# Reading a Nanobody Interface, One Replacement at a Time

## The target and its site

The target was a DUF2218 domain-containing protein from the bacterium Rothia; the chain shown may be one domain of it. The binder was a nanobody, a single antibody domain that reaches its target mainly through three loops, CDR1 to CDR3. Both chains are numbered sequentially.

Target sequence: MSDYPAPETLHHTSRAVVETSRPQRYVKQMVSHMGRKIPIEQIPGGHRLTFNRDNVFRGYADLLVDDAQDDAARLLLLAYGTDAQNLTAVERALGNHLERFGEREGLKVNFS

Starting binder sequence: EVQLVESGGGLVQAGGSLRLSCVASGIIVETSLLAWYRQPPGNERDWVATIVRFFGMYADSVKGRFTVSRDNAKNTLYLQMNSLEPEDTATYYCWDIGRKIWGQGTLVTVSS

Here is the predicted structure of the unmutated complex.
């Protein structure tokens, strides 16, 4: 049982949709990179990252895969923050790492 | 057993509106990762919208015109379609992203 607020109670939120032919590769890279530092939980369709480093809870990120189409899957990114500053921190952690991992493919992550 | 049953399709004039329903059984819509897809005649299925928790994400071609929502008491996903265009003519499908289950579809025909 988590000691943190449920994700649906956090009202500072944003989302990004990333088209890629390699969504599971990027999920695996993100989980491997972040999993040594923060808790990661499997959820239906992907993973939830809990941003609680240094005993400061900032929010969550959900990293989800929709693979309904053969030629283009969608990597769905949901960011949640306890305030606007913490939301930005979560967005940077997701976006910067994914853009670096996907640099050769030209990935762009735009939260809205 | 999981089932998704779409309804609400039909013939509508350009500029008109329709609301599609996807009644679910065997899953809880509130906590599921669900999407709407559509298949225009002679074409592949295209993503339309995804709902996760309280967030809708939309294909560029439908932003501002379509709204995805749900009624948790009825375990039903909705797609409200406004300002319909002939290009919106398609069979519309409900999709459970995590469980990889399609509904049977409902046909929408938009006449000029």
């Amino acid at each position: 049982m988590s000691d943190y607020p449920a994700p649906e109670t956090l009202h500072h939120t944003s989302r990004a949709v990333v088209e890629t032919s390699r969504p599971q590769r990027y999920v695996k890279q993100m989980v491997s990179h972040m999993g040594r530092k923060i808790p990661i939980e499997q959820i239906p369709g992907g993973h939830r990252l809990t941003f609680n480093r240094d005993n400061v809870f900032r929010g969550y990120a959900d990293l989800l895969v929709d693979d309904a189409q053969d030629d283009a899957a969608r990597l769905l990114l949901l960011a949640y923050g306890t305030d606007a500053q913490n939301l930005t921190a979560v967005e940077r952690a997701l976006g910067n790492h994914l853009e670096r991992f996907g640099e050769r493919e030209g990935l762009k992550v735009n939260f809205s | 057993e999981v089932q998704l049953v779409e309804s609400g399709g039909g013939l509508v004039q350009a500029g008109g509106s329709l609301r599609l329903s996807c009644v679910a059984s065997g899953i809880i819509v509130e906590t599921s990762l669900l999407a709407w897809y559509r298949q225009p005649p002679g074409n592949e299925r295209d993503w339309v919208a995804t709902i996760v928790r309280f967030f809708g994400m939309y294909a560029d071609s439908v932003k501002g015109r379509f709204t995805v929502s749900r009624d948790n008491a009825k375990n039903t996903l909705y797609l409200q379609m406004n300002s319909l265009e002939p290009e919106d003519t398609a069979t519309y499908y409900c999709w459970d992203i995590g469980r990889k289950i399609w509904g049977q579809g409902t046909l929408v025909t938009v006449s000029s």

All structures and outcomes here were computed: a structure prediction model scored each interface, and no experiment has confirmed any effect.

The site combined a greasy strand surface (Val17, Leu64, Leu76, Leu78) with charged and polar neighbors (Arg15, Arg48, Asp66, Asp67) and a loop containing Pro44 and Gly45. In the starting model, the binder's CDR2 lay across the strands: Val52 against Leu64 and Leu78, Phe55 against Thr13 and Arg15, and Met57 against Arg15, Val17, Leu76 and Leu78. CDR1 placed Leu33 on Leu64. In CDR3, Trp95 hydrogen-bonded to Asp66 and Lys100 formed a salt bridge with Asp67. Framework residues Tyr37, Arg45, Trp47 and Trp102 added further contacts.

Each mutant was compared with the incumbent, the best design so far.

## CDR2 across the strands

The first mutant was R53Y, in CDR2. Its predicted binding call against the target was essentially no change, so the starting design remained the incumbent. Arg53 had hydrogen-bonded to the target's Tyr80 and packed against it, with its positive charge near that of Arg48. Tyr53 kept the packing but hydrogen-bonded to Arg48 instead. One polar contact probably offset the other.

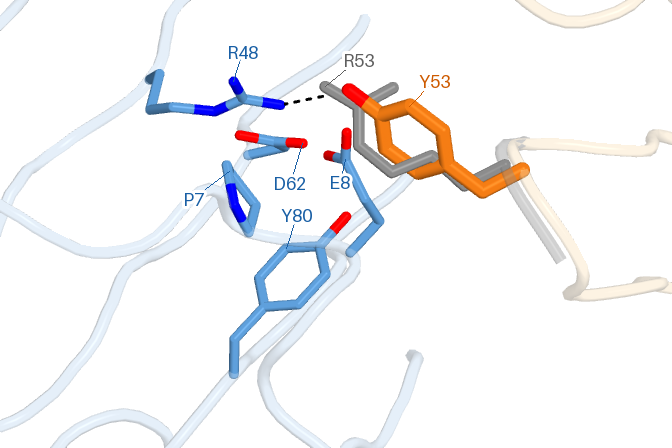
R53Y in close-up, with the old side chain gray, the new one orange, and the target's Pro7, Glu8, Arg48, Asp62 and Tyr80 blue. These views use one predicted model apiece and draw its polar contacts as dashes; the text goes by what most predictions agree on, which may be fewer bonds.

Next came M57Y, at the strand-facing end of CDR2. With it engineered into the binder, the target was predicted to find a looser partner, and the incumbent stayed. Met57 had covered Arg15, Val17, Leu76 and Leu78; Tyr57 gained a hydrogen bond to Arg15 but lost both leucines. Tyrosine's polar hydroxyl was probably a poorer match for that greasy patch.

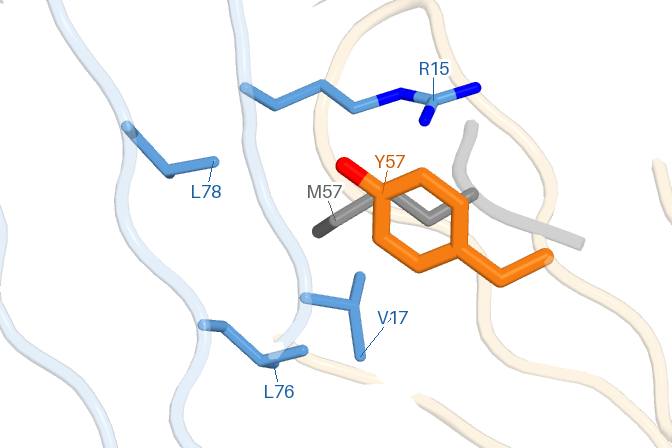
M57Y in close-up, with the target's Arg15, Val17, Leu76 and Leu78.

The next mutant, M57L+W95Y, paired CDR2 with CDR3. Computed against the incumbent, it was roughly flat for binding, and it was not carried forward. Leu57 kept Arg15, Val17 and Leu76 but lost Leu78. Tyr95 stayed against Ala68 without Trp95's hydrogen bond to Asp66. Leucine, like methionine, is hydrophobic, which may be why position 57 tolerated it, though the pair hides each separate effect.

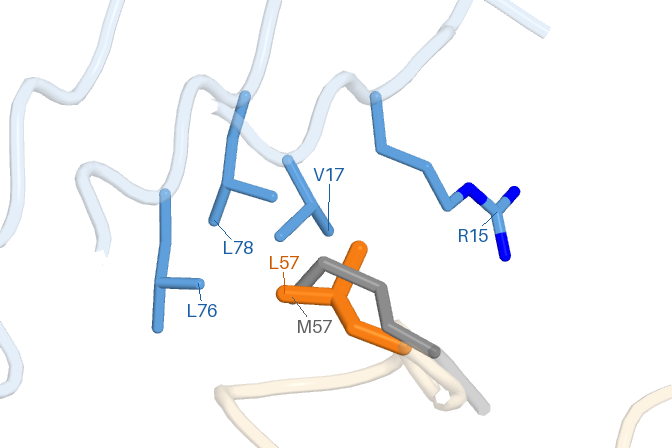
M57L in close-up, with the target's Arg15, Val17, Leu76 and Leu78.

V52T+R53Q changed two CDR2 neighbors. The predicted binding call was a large loss, so the incumbent stood. The binder settled into a different pose: Thr52 touched Leu76 rather than Leu64 and Leu78, and Gln53 made only slight contact with Arg15, losing Tyr80. Threonine's polarity may have suited the leucines less well than valine, but the pair cannot assign blame.

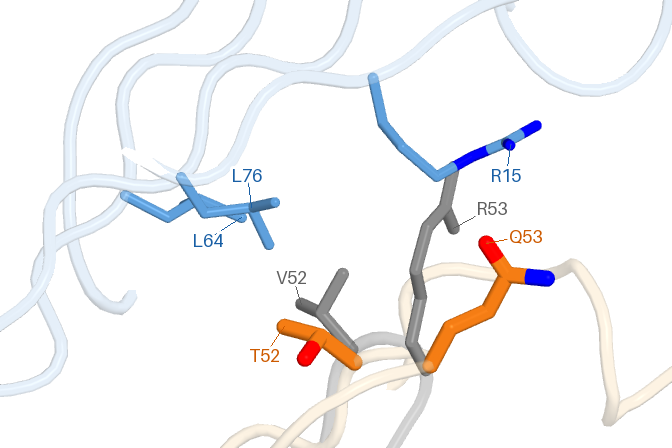
V52T and R53Q in close-up, with the old binder laid onto the new pose and the target's Arg15, Leu64 and Leu76.

## CDR1 beside the Pro44 loop

L33I altered the CDR1 residue resting on the target's Leu64. With this replacement, the target was predicted to find the binder a nearly unchanged partner, and the incumbent was kept. Ile33 still covered Leu64, as might be expected from two hydrophobic side chains of equal size.

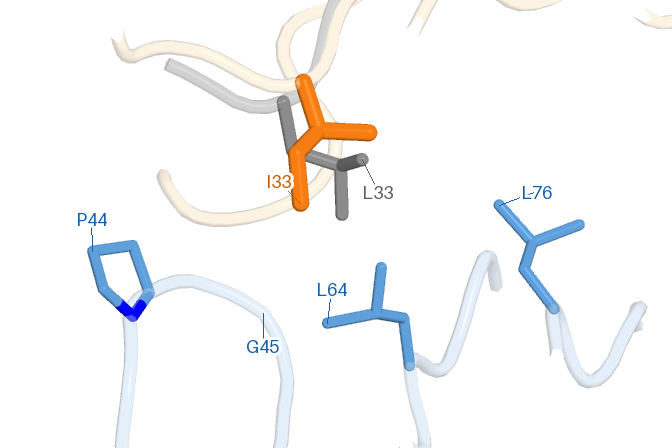
L33I in close-up, with the target's Pro44, Gly45, Leu64 and Leu76.

L33K+F54I joined CDR1 to CDR2. Computed against the incumbent, it was positive for binding, and it became the new incumbent. Lys33 still packed against Leu64, while its side chain hydrogen-bonded to the backbone of Pro44. Ile54 packed against Thr13, where Phe54 had only grazed Glu8. Lysine's long chain with a charged end probably let it serve both greasy and polar surroundings; the two replacements' shares remain unknown.

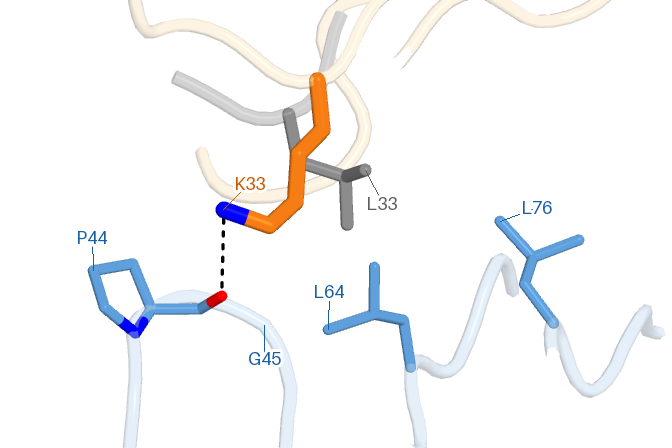
L33K in close-up, with the target's Pro44, Gly45, Leu64 and Leu76.

## The outer turn of CDR2

R53Y+G56L returned to CDR2, now with Lys33 and Ile54 in place. The predicted binding call was a gain, and this mutant became the incumbent. Arg53 had packed against Glu8 and hydrogen-bonded to Tyr80; Tyr53 made only light contact with Arg48, Asp62 and Tyr80. Residue 56 merely grazed Arg15 both before and after. These local contacts do not explain the gain, and R53Y alone had been flat in the starting design.

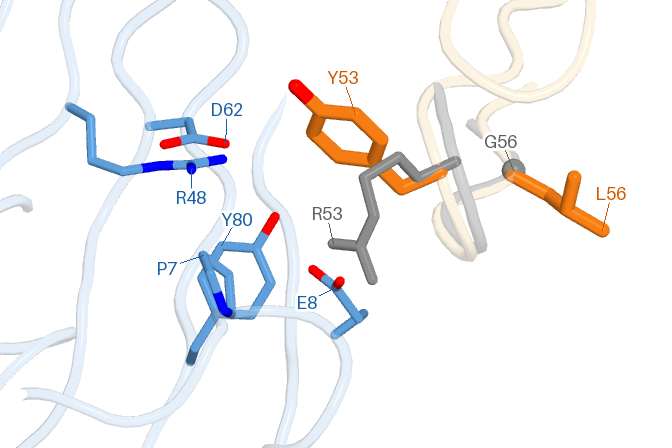
R53Y and G56L in close-up, with the target's Pro7, Glu8, Arg48, Asp62 and Tyr80.

L56I then swapped one hydrophobic side chain for another. With it in the binder, the target was predicted to find a virtually unchanged partner, so Leu56 stayed. Either residue only skimmed Arg15, which probably left little for a change of shape to affect.

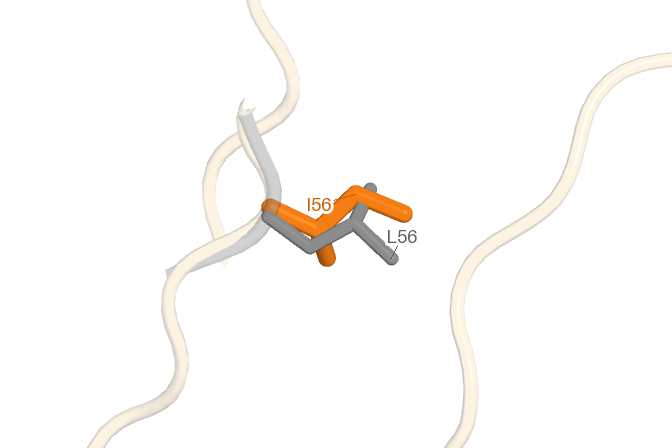
L56I in close-up, where no target residue is close enough to be drawn.

K33L+L56P restored leucine in CDR1 and put proline in CDR2. Computed against the incumbent, it was strongly negative for binding and was set aside. Leu33 kept Leu64 but lost Lys33's contacts with Pro44, including the hydrogen bond to its backbone, which a leucine side chain cannot make. Pro56 gained a backbone hydrogen bond to Arg15, yet Ile54 lost Thr13 and Phe55 lost Ser14. Either replacement could have driven the loss.

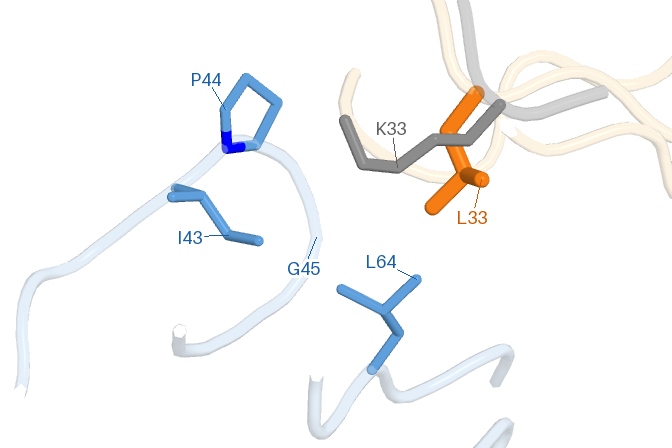
K33L in close-up, with the target's Ile43, Pro44, Gly45 and Leu64.

## CDR3 against Pro44

G98V was a single replacement in CDR3. Its predicted binding call was a gain, and it was carried forward as the incumbent. Gly98 had barely reached Gly45; Val98 packed against Pro44. Lys33 gave up its own packing there but kept its hydrogen bond to the Pro44 backbone. Valine probably helped by supplying a hydrophobic side chain where glycine has none.

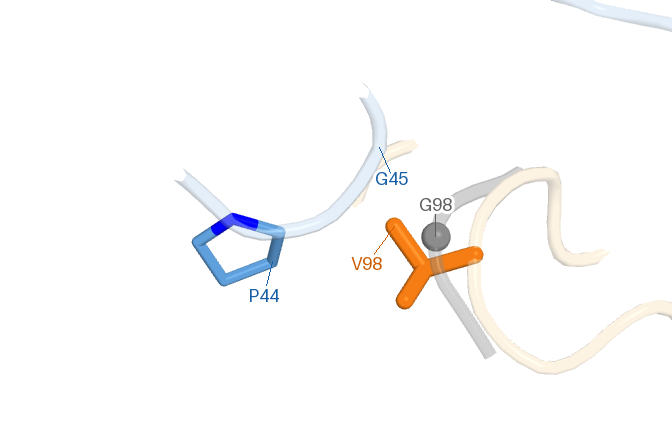
G98V in close-up, with the target's Pro44 and Gly45.

## The core and its edges

F55Y+L56V changed adjacent CDR2 residues. With both in the binder, the target was predicted to find a much looser partner, and the incumbent held. The pose shifted. Tyr55 kept Arg15 and Leu78 and gained Leu76, but lost Thr13, Ser14 and Tyr80. Lys33 exchanged its Pro44 and Leu64 contacts for the Val65 backbone and a salt bridge with Asp67. The added hydroxyl at 55 may have disturbed the packing, though L56V was not isolated.

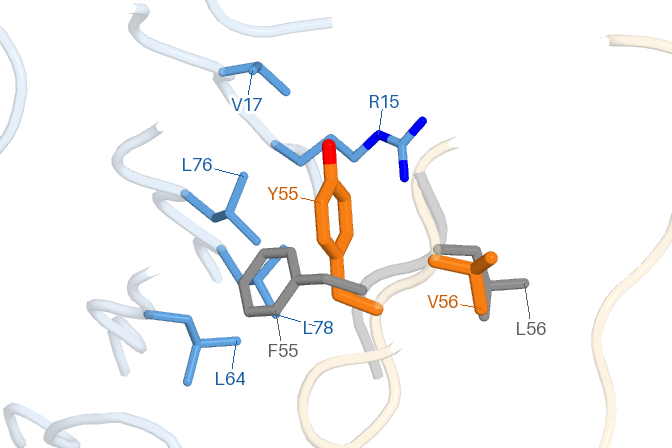
F55Y and L56V in close-up, with the old binder laid onto the new pose and the target's Arg15, Val17, Leu64, Leu76 and Leu78.

A35R+L56Q placed arginine beside the target's Asp66 and glutamine at the outer turn. Computed against the incumbent, it was strongly negative for binding and was dropped. Ala35 had only brushed Asp66. Arginine's much greater size may have been hard to accommodate, despite the opposite charge nearby, but the model gave no pose reliable enough to show new contacts.

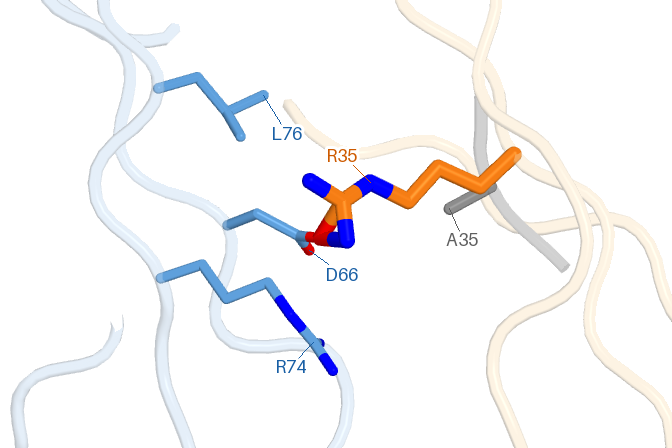
A35R in close-up, with the target's Asp66, Arg74 and Leu76.

T50R+I97V paired CDR2 with CDR3. The predicted binding call was a large loss, and the incumbent remained. Thr50 had lightly touched Asp66 and Leu76, while Ile97 had packed against Asp66. Again the new pose was too uncertain to read. Arginine's bulk at 50 is a plausible cause, but the pair leaves it unproven.

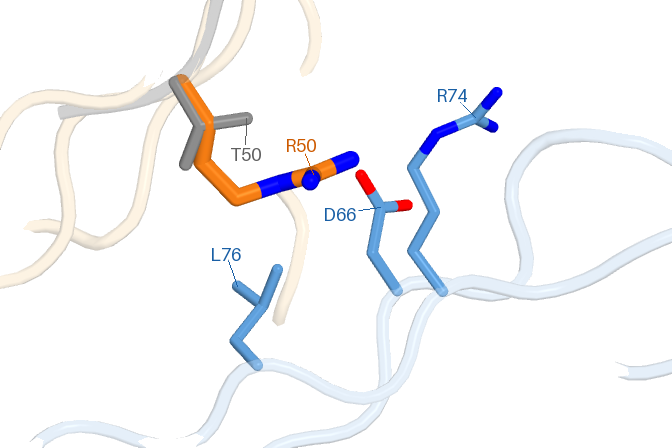
T50R in close-up, with the mutant laid onto the earlier design's pose and the target's Asp66, Arg74 and Leu76.

V52L+Y53S altered two CDR2 neighbors. With both in the binder, the target was predicted to find a much looser partner, so neither was kept. In a shifted pose, Leu52 only lightly met Leu64, Leu76 and Leu78, and Ser53 held no steady contact. Ile54 also lost Thr13, and Met57 lost Leu78. Serine was probably too small to replace tyrosine's reach, though V52L may have contributed.

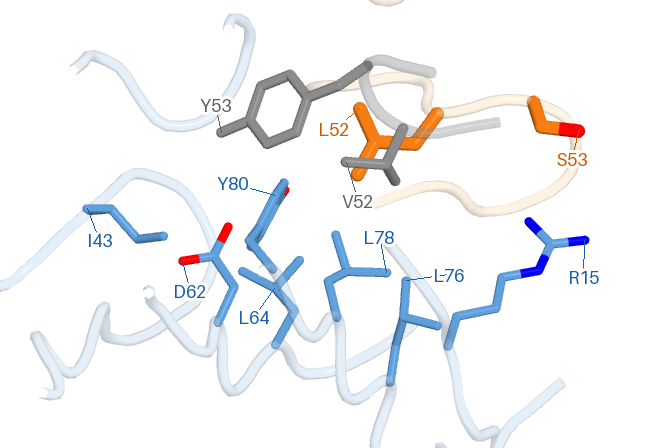
V52L and Y53S in close-up, with the target's Arg15, Ile43, Asp62, Leu64, Leu76, Leu78 and Tyr80.

L56I was tried again, now alongside Val98. Computed against the incumbent, it was about flat for binding, and Leu56 stayed. As before, both side chains only skimmed Arg15, consistent with a position that distinguishes little between them.

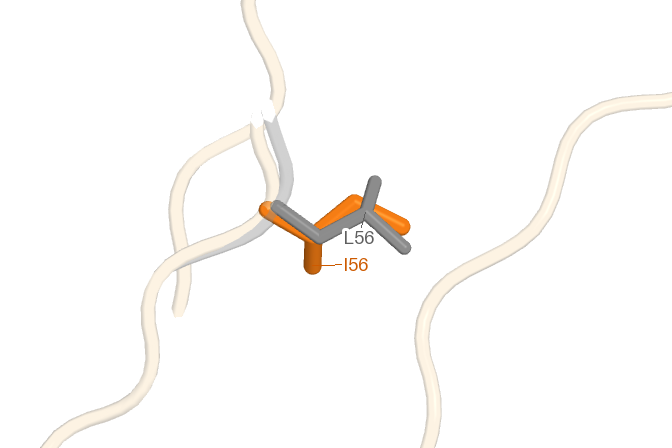
L56I in close-up in the design carrying Val98, where no target residue is close enough to be drawn.

M57R+K100Q changed the ends of CDR2 and CDR3. The predicted binding call was a large loss, and the incumbent was retained. Met57 had packed against Arg15, Val17 and Leu78; Lys100 had formed a salt bridge with Asp67. Arg57 would have brought positive charge toward Arg15, a likely penalty, but no dependable pose emerged and the loss cannot be divided.

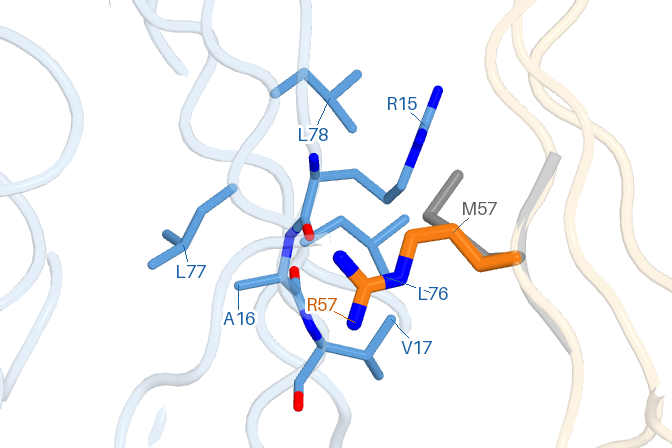
M57R in close-up, with the mutant laid onto the earlier design's pose and the target's Arg15, Ala16, Val17, Leu76, Leu77 and Leu78.

## The whole interface

The overall best was the G98V mutant, which also carried L33K, F54I, R53Y and G56L. It was predicted to bind far better than the starting design, with a confidently modelled interface.

Best binder sequence: EVQLVESGGGLVQAGGSLRLSCVASGIIVETSKLAWYRQPPGNERDWVATIVYIFLMYADSVKGRFTVSRDNAKNTLYLQMNSLEPEDTATYYCWDIVRKIWGQGTLVTVSS

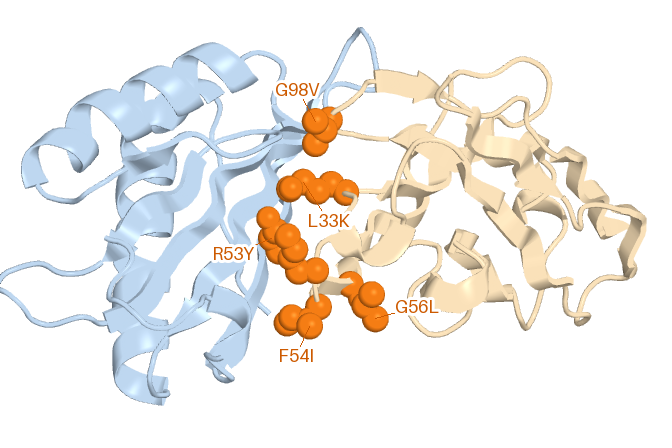
The whole complex, with the target pale blue, the binder pale orange, and the side chains that differ from the start shown as orange spheres.

## What this target wants from a binder

The predictions favor a hydrophobic CDR2 center. Val52 and Phe55 packed against the strands, and every pair that altered either scored far worse, though no single replacement isolated them. Position 57 favors a flexible or branched hydrophobic residue: methionine served well, leucine was tolerated alongside W95Y, tyrosine alone was worse, and arginine appeared only in a failed pair.

Around Pro44, the predictions favor Lys33, which can pack and hydrogen-bond, and Val98, whose benefit was seen alone. Ile54 and Tyr53 belong to the best design, but their separate contributions remain unsettled. At 56, leucine and isoleucine were interchangeable.

Near Asp66 and Asp67, Trp95, Ile97 and Lys100 supply mixed hydrophobic, polar and charged contacts; none was tested alone. Framework residues Tyr37, Arg45, Trp47 and Trp102 also contribute, but were never varied. The predictions advise caution with large charged residues at 35, 50 and 57, and with polar substitutions in the CDR2 center, while the paired tests leave the exact culprits open.